# Reading a Basic, Greasy Groove: Helix 4 on Ribosomal Protein S7

## The site and its chemical problem

The target is ribosomal protein S7 from the green alga Pyramimonas parkeae, possibly one domain of it. S7 belongs to the small ribosomal subunit, where it contacts RNA. The binder is a small designed protein of 86 residues. Structures and outcomes alike are computed here: they come from a model and its score for the interface, not from any measurement.

Target sequence: MFIYKDAILKRLINLSMEKGKKTRAQRLIFDSFDVLNRNGVESDSLLVRAVENIRPSFYLRPVRVRGKTQQVPAILSENRQLSMAIRWLLEGAFIKKKKTPRVSFSVHFARELLEAVSKQSIGIRKRQELHRKVDAYRAAARFRWWIK

Starting binder: MENLEKLLKIIYKYKKKITDKNLEKYANKLFNEIKKVIAKQNITKEEYKEAVKELKKIFAKFKNYEKSKDYIDANIVLGILELEAQ

The two are predicted to dock like this:
Amino acid sequence: MFIYKDAILKRLINLSMEKGKKTRAQRLIFDSFDVLNRNGVESDSLLVRAVENIRPSFYLRPVRVRGKTQQVPAILSENRQLSMAIRWLLEGAFIKKKKTPRVSFSVHFARELLEAVSKQSIGIRKRQELHRKVDAYRAAARFRWWIK
Amino acid sequence: MENLEKLLKIIYKYKKKITDKNLEKYANKLFNEIKKVIAKQNITKEEYKEAVKELKKIFAKFKNYEKSKDYIDANIVLGILELEAQ
């Protein structure tokens, strides 16, 4: 858990950085953890649970075949699964920030983590839709890549 | 019920700091609604889920509160209640 949580946290900070502003990104994320912890939620376990609920196993990769762009299923490496889940969490928090701008991003991110654990995050819907598309492609393509 | 009692305490403290009459109205409504839920015995899962939905609707009326520690803590505790209601 410690090594896995640390990997998630490092990716979260890196993906939330803007123009190399690592200290600002760290502060925002740790402020999120502070509001969770002081209200009785262990933030490390919440973060891990949220990511596990959202991370996809597959995606559709655009591939050029004889001048045509086709979308083909591909298995995601663990690192890419984590990055996609984290990006969807950040997106959910950002959408909340747009709707209620006077509430800090740190509070919105904390709420997004709670919603991800309760399976109400947009990341849950994105994961489900992505997997649905992959399943449809497999049925049509008889489980083979269009590129030999 | 522990998190409902936390929310009640936070809202009580928050009420004392409000000077805006419209916000005081919503804070009183939220406080009273939380008390009603706490007072219910043998609440069903569906009754609890509906109660949390109502608390969320009332809390949404505070959308311009901002950076108060009590508002922030209430927001997070409400999120925890939504998780519990699942």

The site mixes two chemistries. Target residues Val35, Leu36, Val41, Val103, Val107, Leu114 and Val117 offer greasy surface, while Arg38, Arg102 and Arg111 bring positive charge, and Asn39, Ser118 and Gln120 add polar groups. A binder has to deal with both at once. The starting design does so mostly with its helix 4, helped by the loop before it and by Lys6 on helix 1. Which side chains matter, and which can change?

## Helix 4 across the target's helices

Problem: The first mutant is I72M/N75T/L83F, three substitutions along binder helix 4. Two exchange one greasy side chain for another, and one shortens a polar residue. How does it fare?

Solution: It is far inferior by the score, and the starting design remains the current lead. There, Ile72 packs against the target's Val35 and Val107, and Leu83 against Val117 and Ser118. Asn75 packs on Val107 and Arg111 and hydrogen-bonds to Arg111, partly through its own backbone. The model finds no dependable pose for the mutant, so the new contacts cannot be read, nor can the blame be divided.

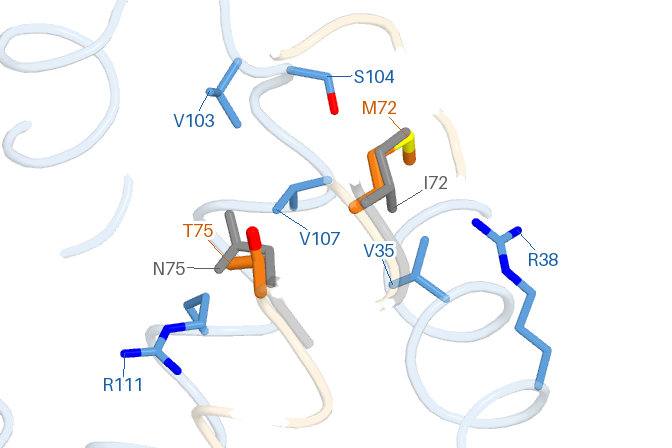
Close-up of N75T and I72M, with the old side chains in gray, the new ones in orange and target residues, including Val35, Val107 and Arg111, in blue. Dashes in these pictures mark polar contacts in a single prediction; only those that persist from model to model count as bonds in the text.

Problem: Next comes E66F/N75Q/I76F, with one substitution in the loop before helix 4 and two on the helix. Can larger side chains serve here?

Solution: The modelled interface deteriorates sharply, and the lead stands. In it, Ile76 nestles among the target's Val35, Leu36, Asn39 and Arg111, Asn75 holds Arg111, and Glu66 merely grazes Arg102. The mutant has no trustworthy pose. Phenylalanine's bulk at position 76 may be hard to fit, but three changes came together and none can be singled out.

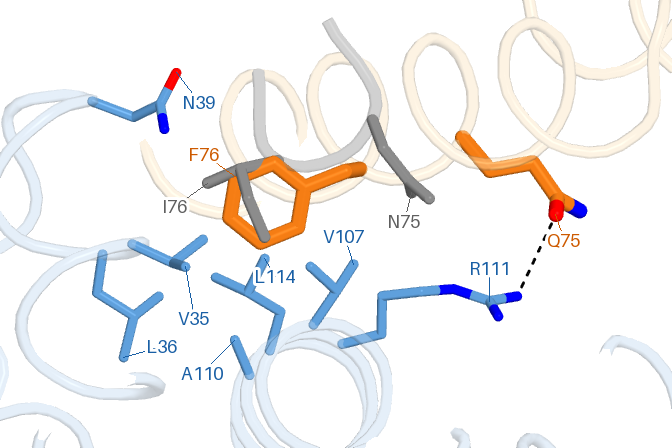
Close-up of I76F and N75Q near the target's Val35, Asn39, Val107, Arg111 and Leu114.

Problem: I76E/E82I/L83D swaps character along helix 4: two greasy residues become acidic, and one acidic residue becomes greasy. What should the model make of that?

Solution: This mutant underperforms the lead in silico by a wide margin and is dropped. Ile76 and Leu83 pack against the target, the latter on Val117 and Ser118, while Glu82 forms a salt bridge with Arg111 and lies near the like-charged Glu115. No reliable pose emerges after the swap. A likely reason is that charge is poorly suited to the greasy contacts, although the trio is not separated.

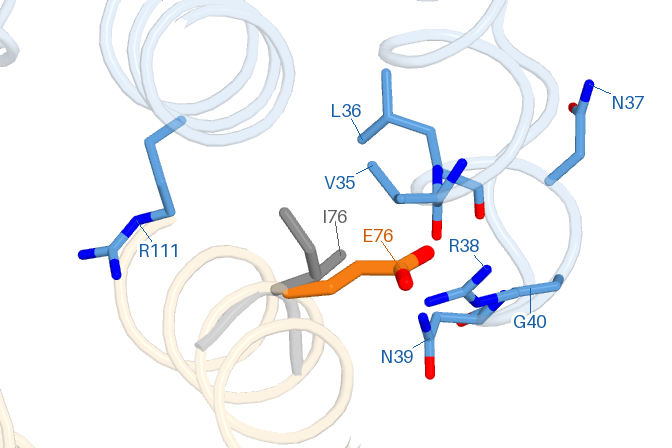
I76E laid onto the earlier design's pose, near the target's Val35, Leu36, Asn39 and Arg111.

Problem: I10L/N64Q/D73E makes three conservative substitutions, on helix 1, in the loop and on helix 4. Does keeping the chemistry keep the interface?

Solution: No; the mutant is expected to hurt binding badly, and the lead is unchanged. Ile10 has no steady target contact and Asn64 only skims Arg102. Asp73 does much more, pairing its charge with the target's Arg38 while hydrogen-bonding to and packing on Asn39. That makes D73E the natural suspect, but with no confident placement and three changes at once, it remains a suspicion.

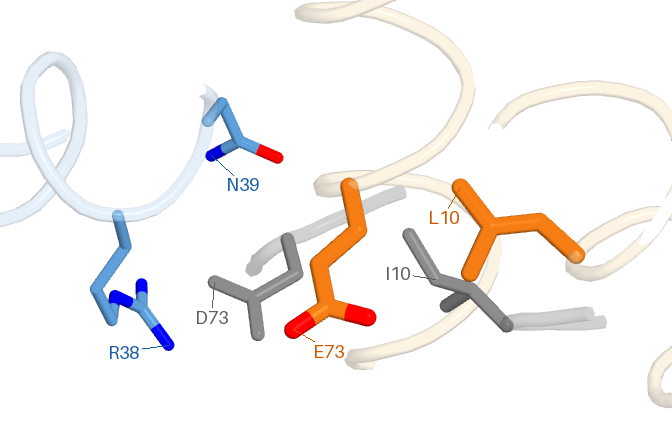
Close-up of D73E and I10L, with the target's Arg38 and Asn39.

## The arginines, the loop and helix 1

Problem: E2K/K67E/N75D alters charge in three places: helix 1, the loop and helix 4. Where might the target notice?

Solution: The mutant outperforms the lead in silico, so all three substitutions are carried forward. Asp75 trades the packing and hydrogen bonds of Asn75 for a salt bridge with the target's Arg111. Glu67, where lysine had no steady contact, now packs on Arg102 and forms a salt bridge with it. Residue 2 touches nothing steadily before or after. Acidic groups facing arginines are a plausible cause, though the gain belongs to the trio. Elsewhere, Gln86 gains a hydrogen bond to the backbone of Ser118, while Tyr71 loses its packing on Val103.

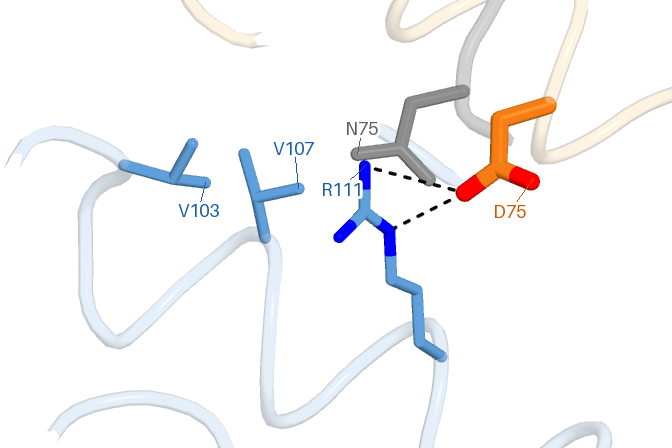
Close-up of N75D beside the target's Val103, Val107 and Arg111.

Problem: Y14F is a single substitution on binder helix 1 that removes one hydroxyl group. Does a position like this matter?

Solution: The modelled interface improves again, and Phe14 joins the current lead. The contacts do not explain why: neither tyrosine nor phenylalanine touches the target steadily, and the salt bridge from Glu67 to the target's Arg102 is actually lost, leaving only packing. An effect inside the binder is possible, but nothing here shows it.

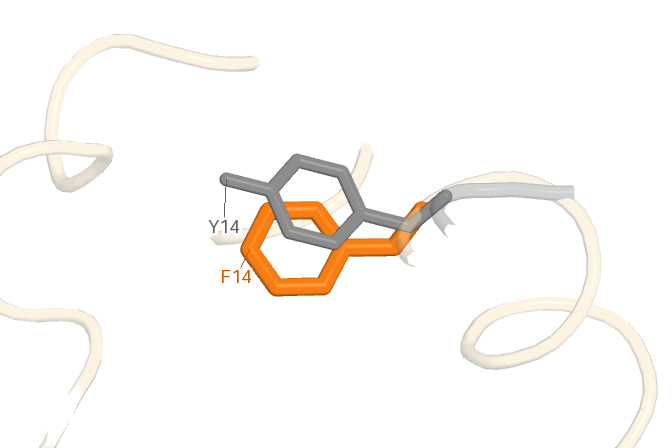
Close-up of Y14F, where no target residue is close enough to be drawn.

Problem: E66K/E67R/E82P replaces two acidic loop residues with basic ones and puts a proline into helix 4. What follows?

Solution: The mutant is far inferior by the score and is not kept. Lys66 only brushes the target's Thr100 and Val103, on which Glu66 packs. Arg67 still packs on Arg102. Position 82, which scarcely touched Gln120, now has no steady contact, and Gln86 loses its hydrogen bond to the Ser118 backbone. Proline tends to disrupt helices, which may contribute, but the three changes cannot be told apart.

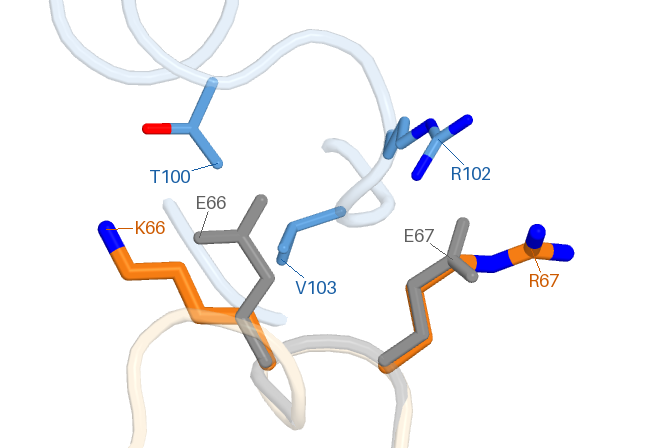
Close-up of E66K and E67R near the target's Thr100, Arg102 and Val103.

## The middle of helix 4 and the basic loop

Problem: K69T/I72K/L83I changes three helix 4 residues: one loses its charge, one gains a charge, and one stays greasy with a different shape. Is the helix still a good partner?

Solution: By the model's reckoning it is much worse, and the lead holds. In that lead Lys69 packs on the target's Arg38 despite their like charges, Ile72 packs on Val107, and Leu83 covers Val117 and Ser118. The mutant yields no pose worth trusting. Placing a charged lysine where isoleucine meets a valine is a reasonable suspect, not an isolated one.

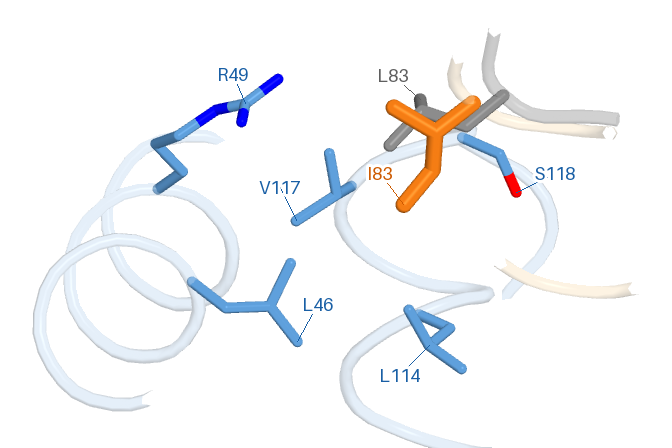
Close-up of L83I near the target's Arg49, Leu114, Val117 and Ser118.

Problem: N3E/N42D/E67K adds acid on helix 1 and in a binder loop, and returns lysine to position 67. How does the balance fall?

Solution: The modelled interface deteriorates heavily, so nothing is carried forward. Lys67 gives up the packing on the target's Arg102 and only skims Lys99 and Thr100, while Glu66 loses its packing on Thr100. Glu3 just grazes Asn39, and Asp42 has no steady contact. Losing the hold on Arg102 may matter, but this trio cannot prove it.

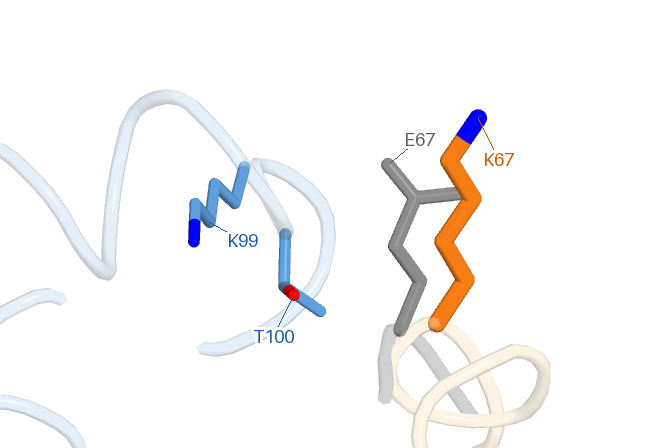
E67K, with the old binder laid onto the new pose, near the target's Lys99 and Thr100.

Problem: E67R makes a single charge reversal in the loop. Does the arginine cost anything by itself?

Solution: Practically nothing; the score is level, and the lead keeps Glu67. Arg67 still packs on the target's Arg102, now with like charges close together. Meanwhile Glu66 gains a salt bridge with Arg102 and gives up its packing on Thr100. That new pairing may offset the repulsion. E67R alone therefore does not account for the heavy loss seen when it came with E66K and E82P.

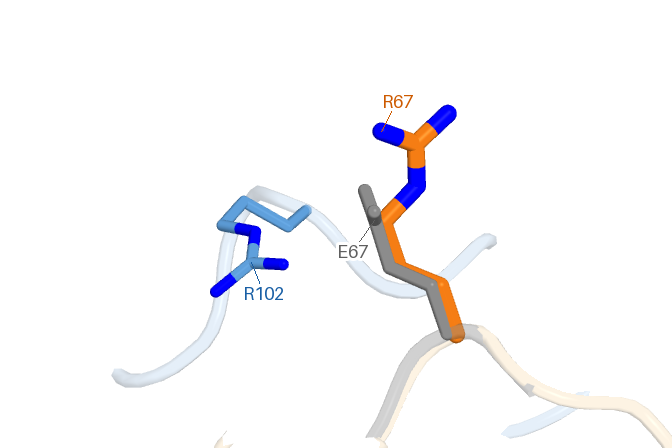
Close-up of E67R and the target's Arg102.

Problem: E82R reverses another charge, this time toward the end of helix 4. Does it change the picture?

Solution: The prediction hardly moves, and Glu82 stays in the lead. Arginine forms a hydrogen bond to the target's Gln120, which glutamate barely reached, and Glu67 regains its salt bridge with Arg102. Extra polar contacts thus bring no predicted benefit here, and the contacts do not say why.

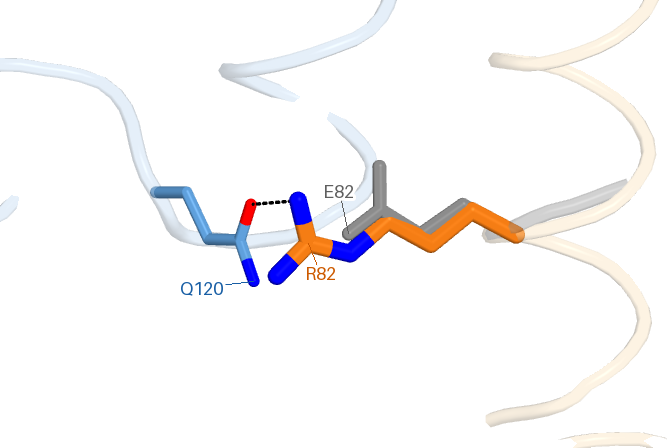
Close-up of E82R and the target's Gln120.

Problem: I72R puts a long, positively charged side chain in the middle of helix 4, with no other change. Can it be accommodated?

Solution: It is expected to hurt binding severely, and Ile72 is retained. That isoleucine packs on the target's Val107; with arginine, the model no longer settles on a pose. Because this substitution stands alone, the loss is its own. The likely reason is charge in place of a greasy contact, on a surface already rich in arginine.

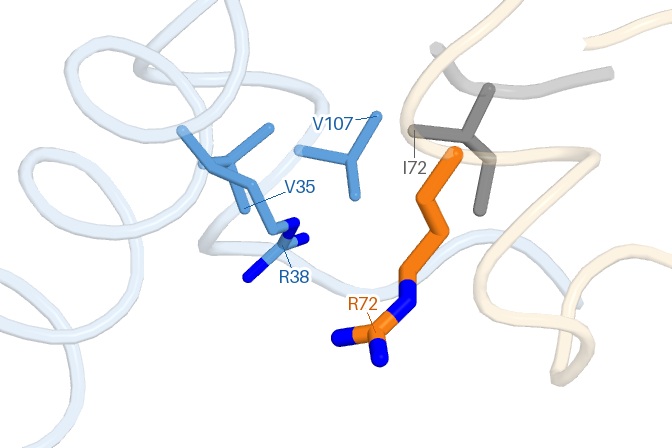
Close-up of I72R near the target's Val35, Arg38 and Val107.

## The greasy stripe and its ends

Problem: I76V trims a single helix 4 side chain by one carbon while keeping it greasy. Is that small difference felt?

Solution: Yes, the mutant is inferior by the score, though not drastically, and the lead is unchanged. Ile76 packs on the target's Val35, Asn39 and Leu114; Val76 keeps only Asn39. A salt bridge regained between Glu67 and Arg102 does not make up for it. The smaller side chain probably fills the greasy pocket less well.

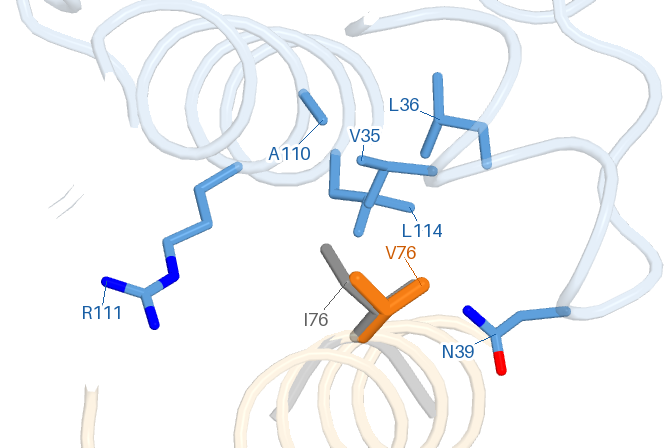
Close-up of I76V among the target's Val35, Leu36, Asn39, Arg111 and Leu114.

Problem: I76Q/V77T/Q86S makes two greasy helix 4 residues polar and shortens the polar residue at the binder's C-terminus. What is the result?

Solution: The mutant underperforms by a large margin in silico and is set aside. It loses a readable pose along with the lead's contacts: Ile76 in its pocket, Val77 packing on the target's Asn39, and Gln86 packing on Ser118 and hydrogen-bonding to its backbone. Polar groups in greasy contacts are a fair explanation, but the shares remain unknown.

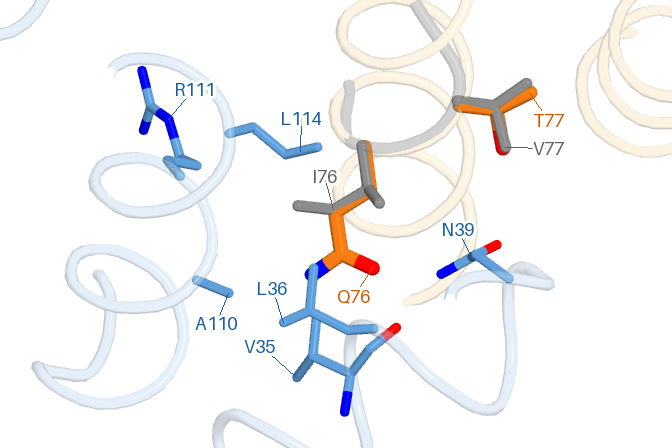
I76Q and V77T laid onto the earlier design's pose, near the target's Val35, Asn39, Arg111 and Leu114.

Problem: E67R/D75Y/Q86H combines a loop charge reversal, an aromatic on helix 4 and a new C-terminal residue. Can aromatic surface stand in for acid?

Solution: Not in this combination: the modelled interface deteriorates, and the lead survives. Tyr75 packs on the target's Val107 and Arg111 and makes a backbone hydrogen bond to Arg111, but the salt bridge of Asp75 is gone. His86 keeps the packing on Ser118 without the hydrogen bond. Losing the acidic partner for Arg111 may weigh most, though the other changes cloud this.

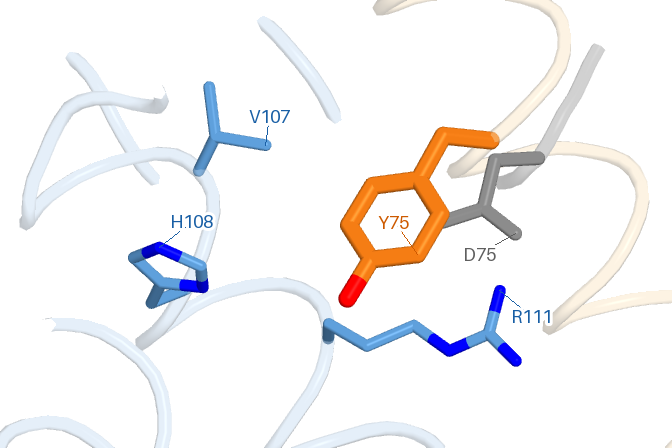
Close-up of D75Y near the target's Val107, His108 and Arg111.

Problem: N3G/K15G/I80L places two glycines on helix 1 and reshapes a greasy residue on helix 4. Where would any effect come from?

Solution: The mutant is inferior by the score and goes no further. The contacts offer little explanation: Leu80 packs on the target's Val41 just as Ile80 does, residues 3 and 15 have no steady contact either way, and Lys6 even gains a hydrogen bond to the backbone of Arg38. Glycine makes helices more flexible, so a looser helix 1 is possible but unproven.

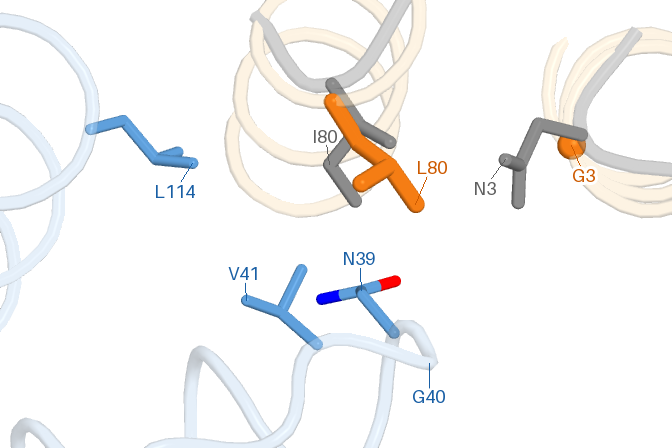
Close-up of I80L and N3G near the target's Asn39, Gly40, Val41 and Leu114.

## Polar anchors on helix 4

Problem: D73E now appears alone, lengthening an acidic side chain without changing its charge. Is the charge enough?

Solution: Apparently not; the modelled interface gets worse, and Asp73 remains. Glu73 has no steady target contact, losing both the salt bridge with Arg38 and the hold on Asn39. Lys69 also leaves Arg38. Lys6 gains a hydrogen bond to Asn39 and Lys56 one to Gln120, without rescuing the score. The longer side chain seems to suit this spot less well.

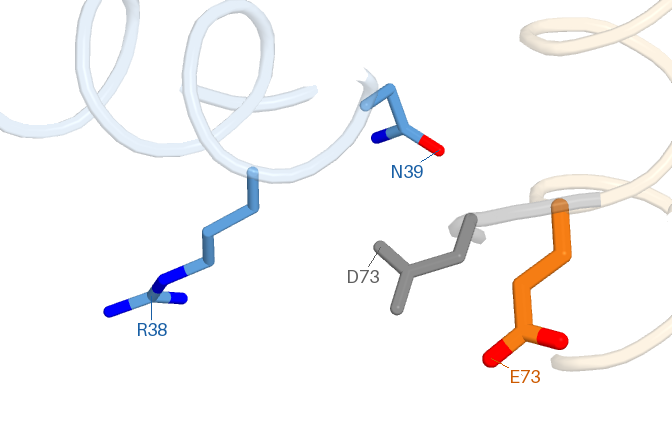
Close-up of D73E with the target's Arg38 and Asn39.

Problem: E82A removes a charged side chain near the end of helix 4 and leaves a small one. Is anything missed?

Solution: The two designs are on a par, and the lead keeps Glu82. Glutamate only brushed the target's Gln120, and alanine has no steady contact, so there was little to lose. This agrees with the equally flat result for E82R.

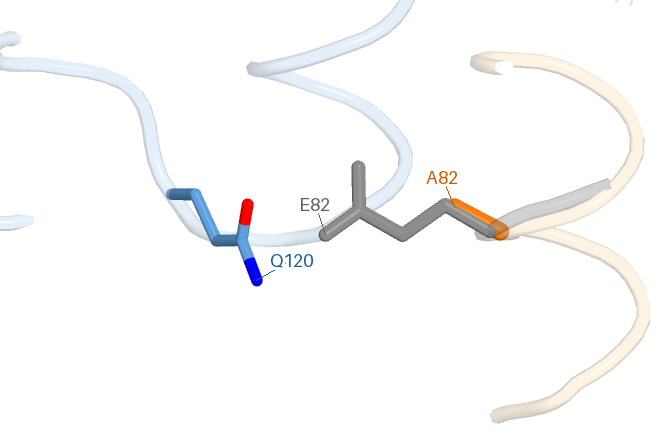
Close-up of E82A and the target's Gln120.

Problem: D73R/D75S/E82N removes three acidic groups from helix 4, one of them in favor of a positive charge. Can hydrogen bonds take over?

Solution: The mutant is far inferior by the score, and the lead is kept. Ser75 does hydrogen-bond to the target's Arg111, and Asn82 to Ser118, but Arg73 has no steady contact. The whole pose shifts, and the loop residues Glu66 and Glu67 lose their packing on Thr100, Val103 and Arg102. Lost acidity opposite arginines is the likely theme, with no single substitution isolated.

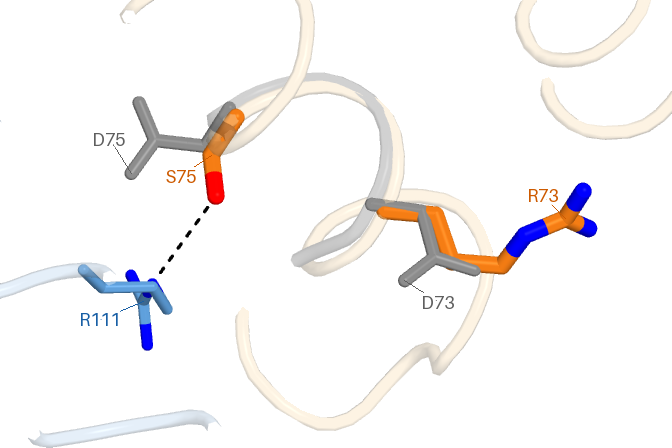
D73R and D75S, with the old binder laid onto the new pose, near the target's Arg111.

The overall best design is therefore the starting binder with E2K/K67E/N75D and Y14F. It is far superior to the start by the score, with a confidently modelled interface.

Final binder: MKNLEKLLKIIYKFKKKITDKNLEKYANKLFNEIKKVIAKQNITKEEYKEAVKELKKIFAKFKNYEESKDYIDADIVLGILELEAQ

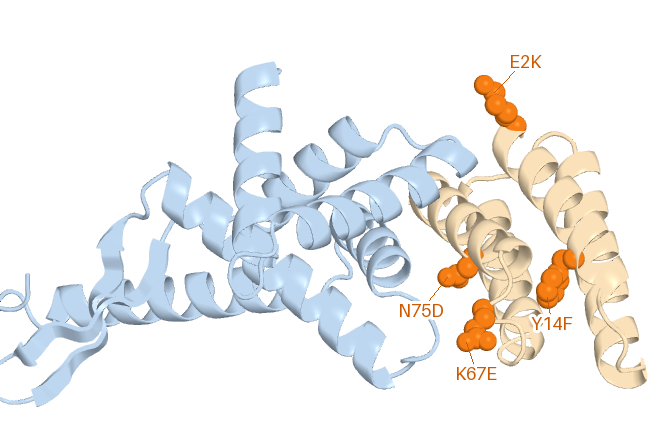
The whole final complex, with the target in pale blue, the binder in pale orange and the side chains that differ from the start as orange spheres.

## What this target wants from a binder

The predictions favor a helix with a greasy stripe flanked by well-placed acids. Ile72 and Ile76 carry the middle of the stripe. Alone, I72R is severely harmful and I76V plainly so, which argues for a full-sized, branched greasy residue at 76 and against positive charge at 72. Leu83 packs on Val117 and Ser118; its replacements all came in losing groups, so keeping leucine is prudent rather than proven. Ile80 and Val77 deserve the same caution.

Asp73 is the best-supported polar anchor, serving the target's Arg38 and Asn39. Even glutamate is predicted to be worse there. Asp75 pairs with Arg111 and arrived with a gain, while threonine, glutamine, tyrosine and serine at that position all appeared in poorer combinations. Acid is thus favored, but never tested alone.

In the loop, Glu66 packs on Thr100 and Val103, and its replacements appeared only in losing groups. Glu67 reaches Arg102, yet arginine does equally well there alone, so acid is not strictly required. Position 82 is permissive: arginine and alanine change little, although proline there is a risk worth avoiding. Gln86 is worth keeping for its contacts with Ser118, again without an isolated test.

Finally, Phe14 is favored without touching the target, a reminder that contacts do not explain everything. What to avoid is clearer: charge within the greasy stripe, lost bulk at position 76, and an acid of the wrong length opposite Arg38.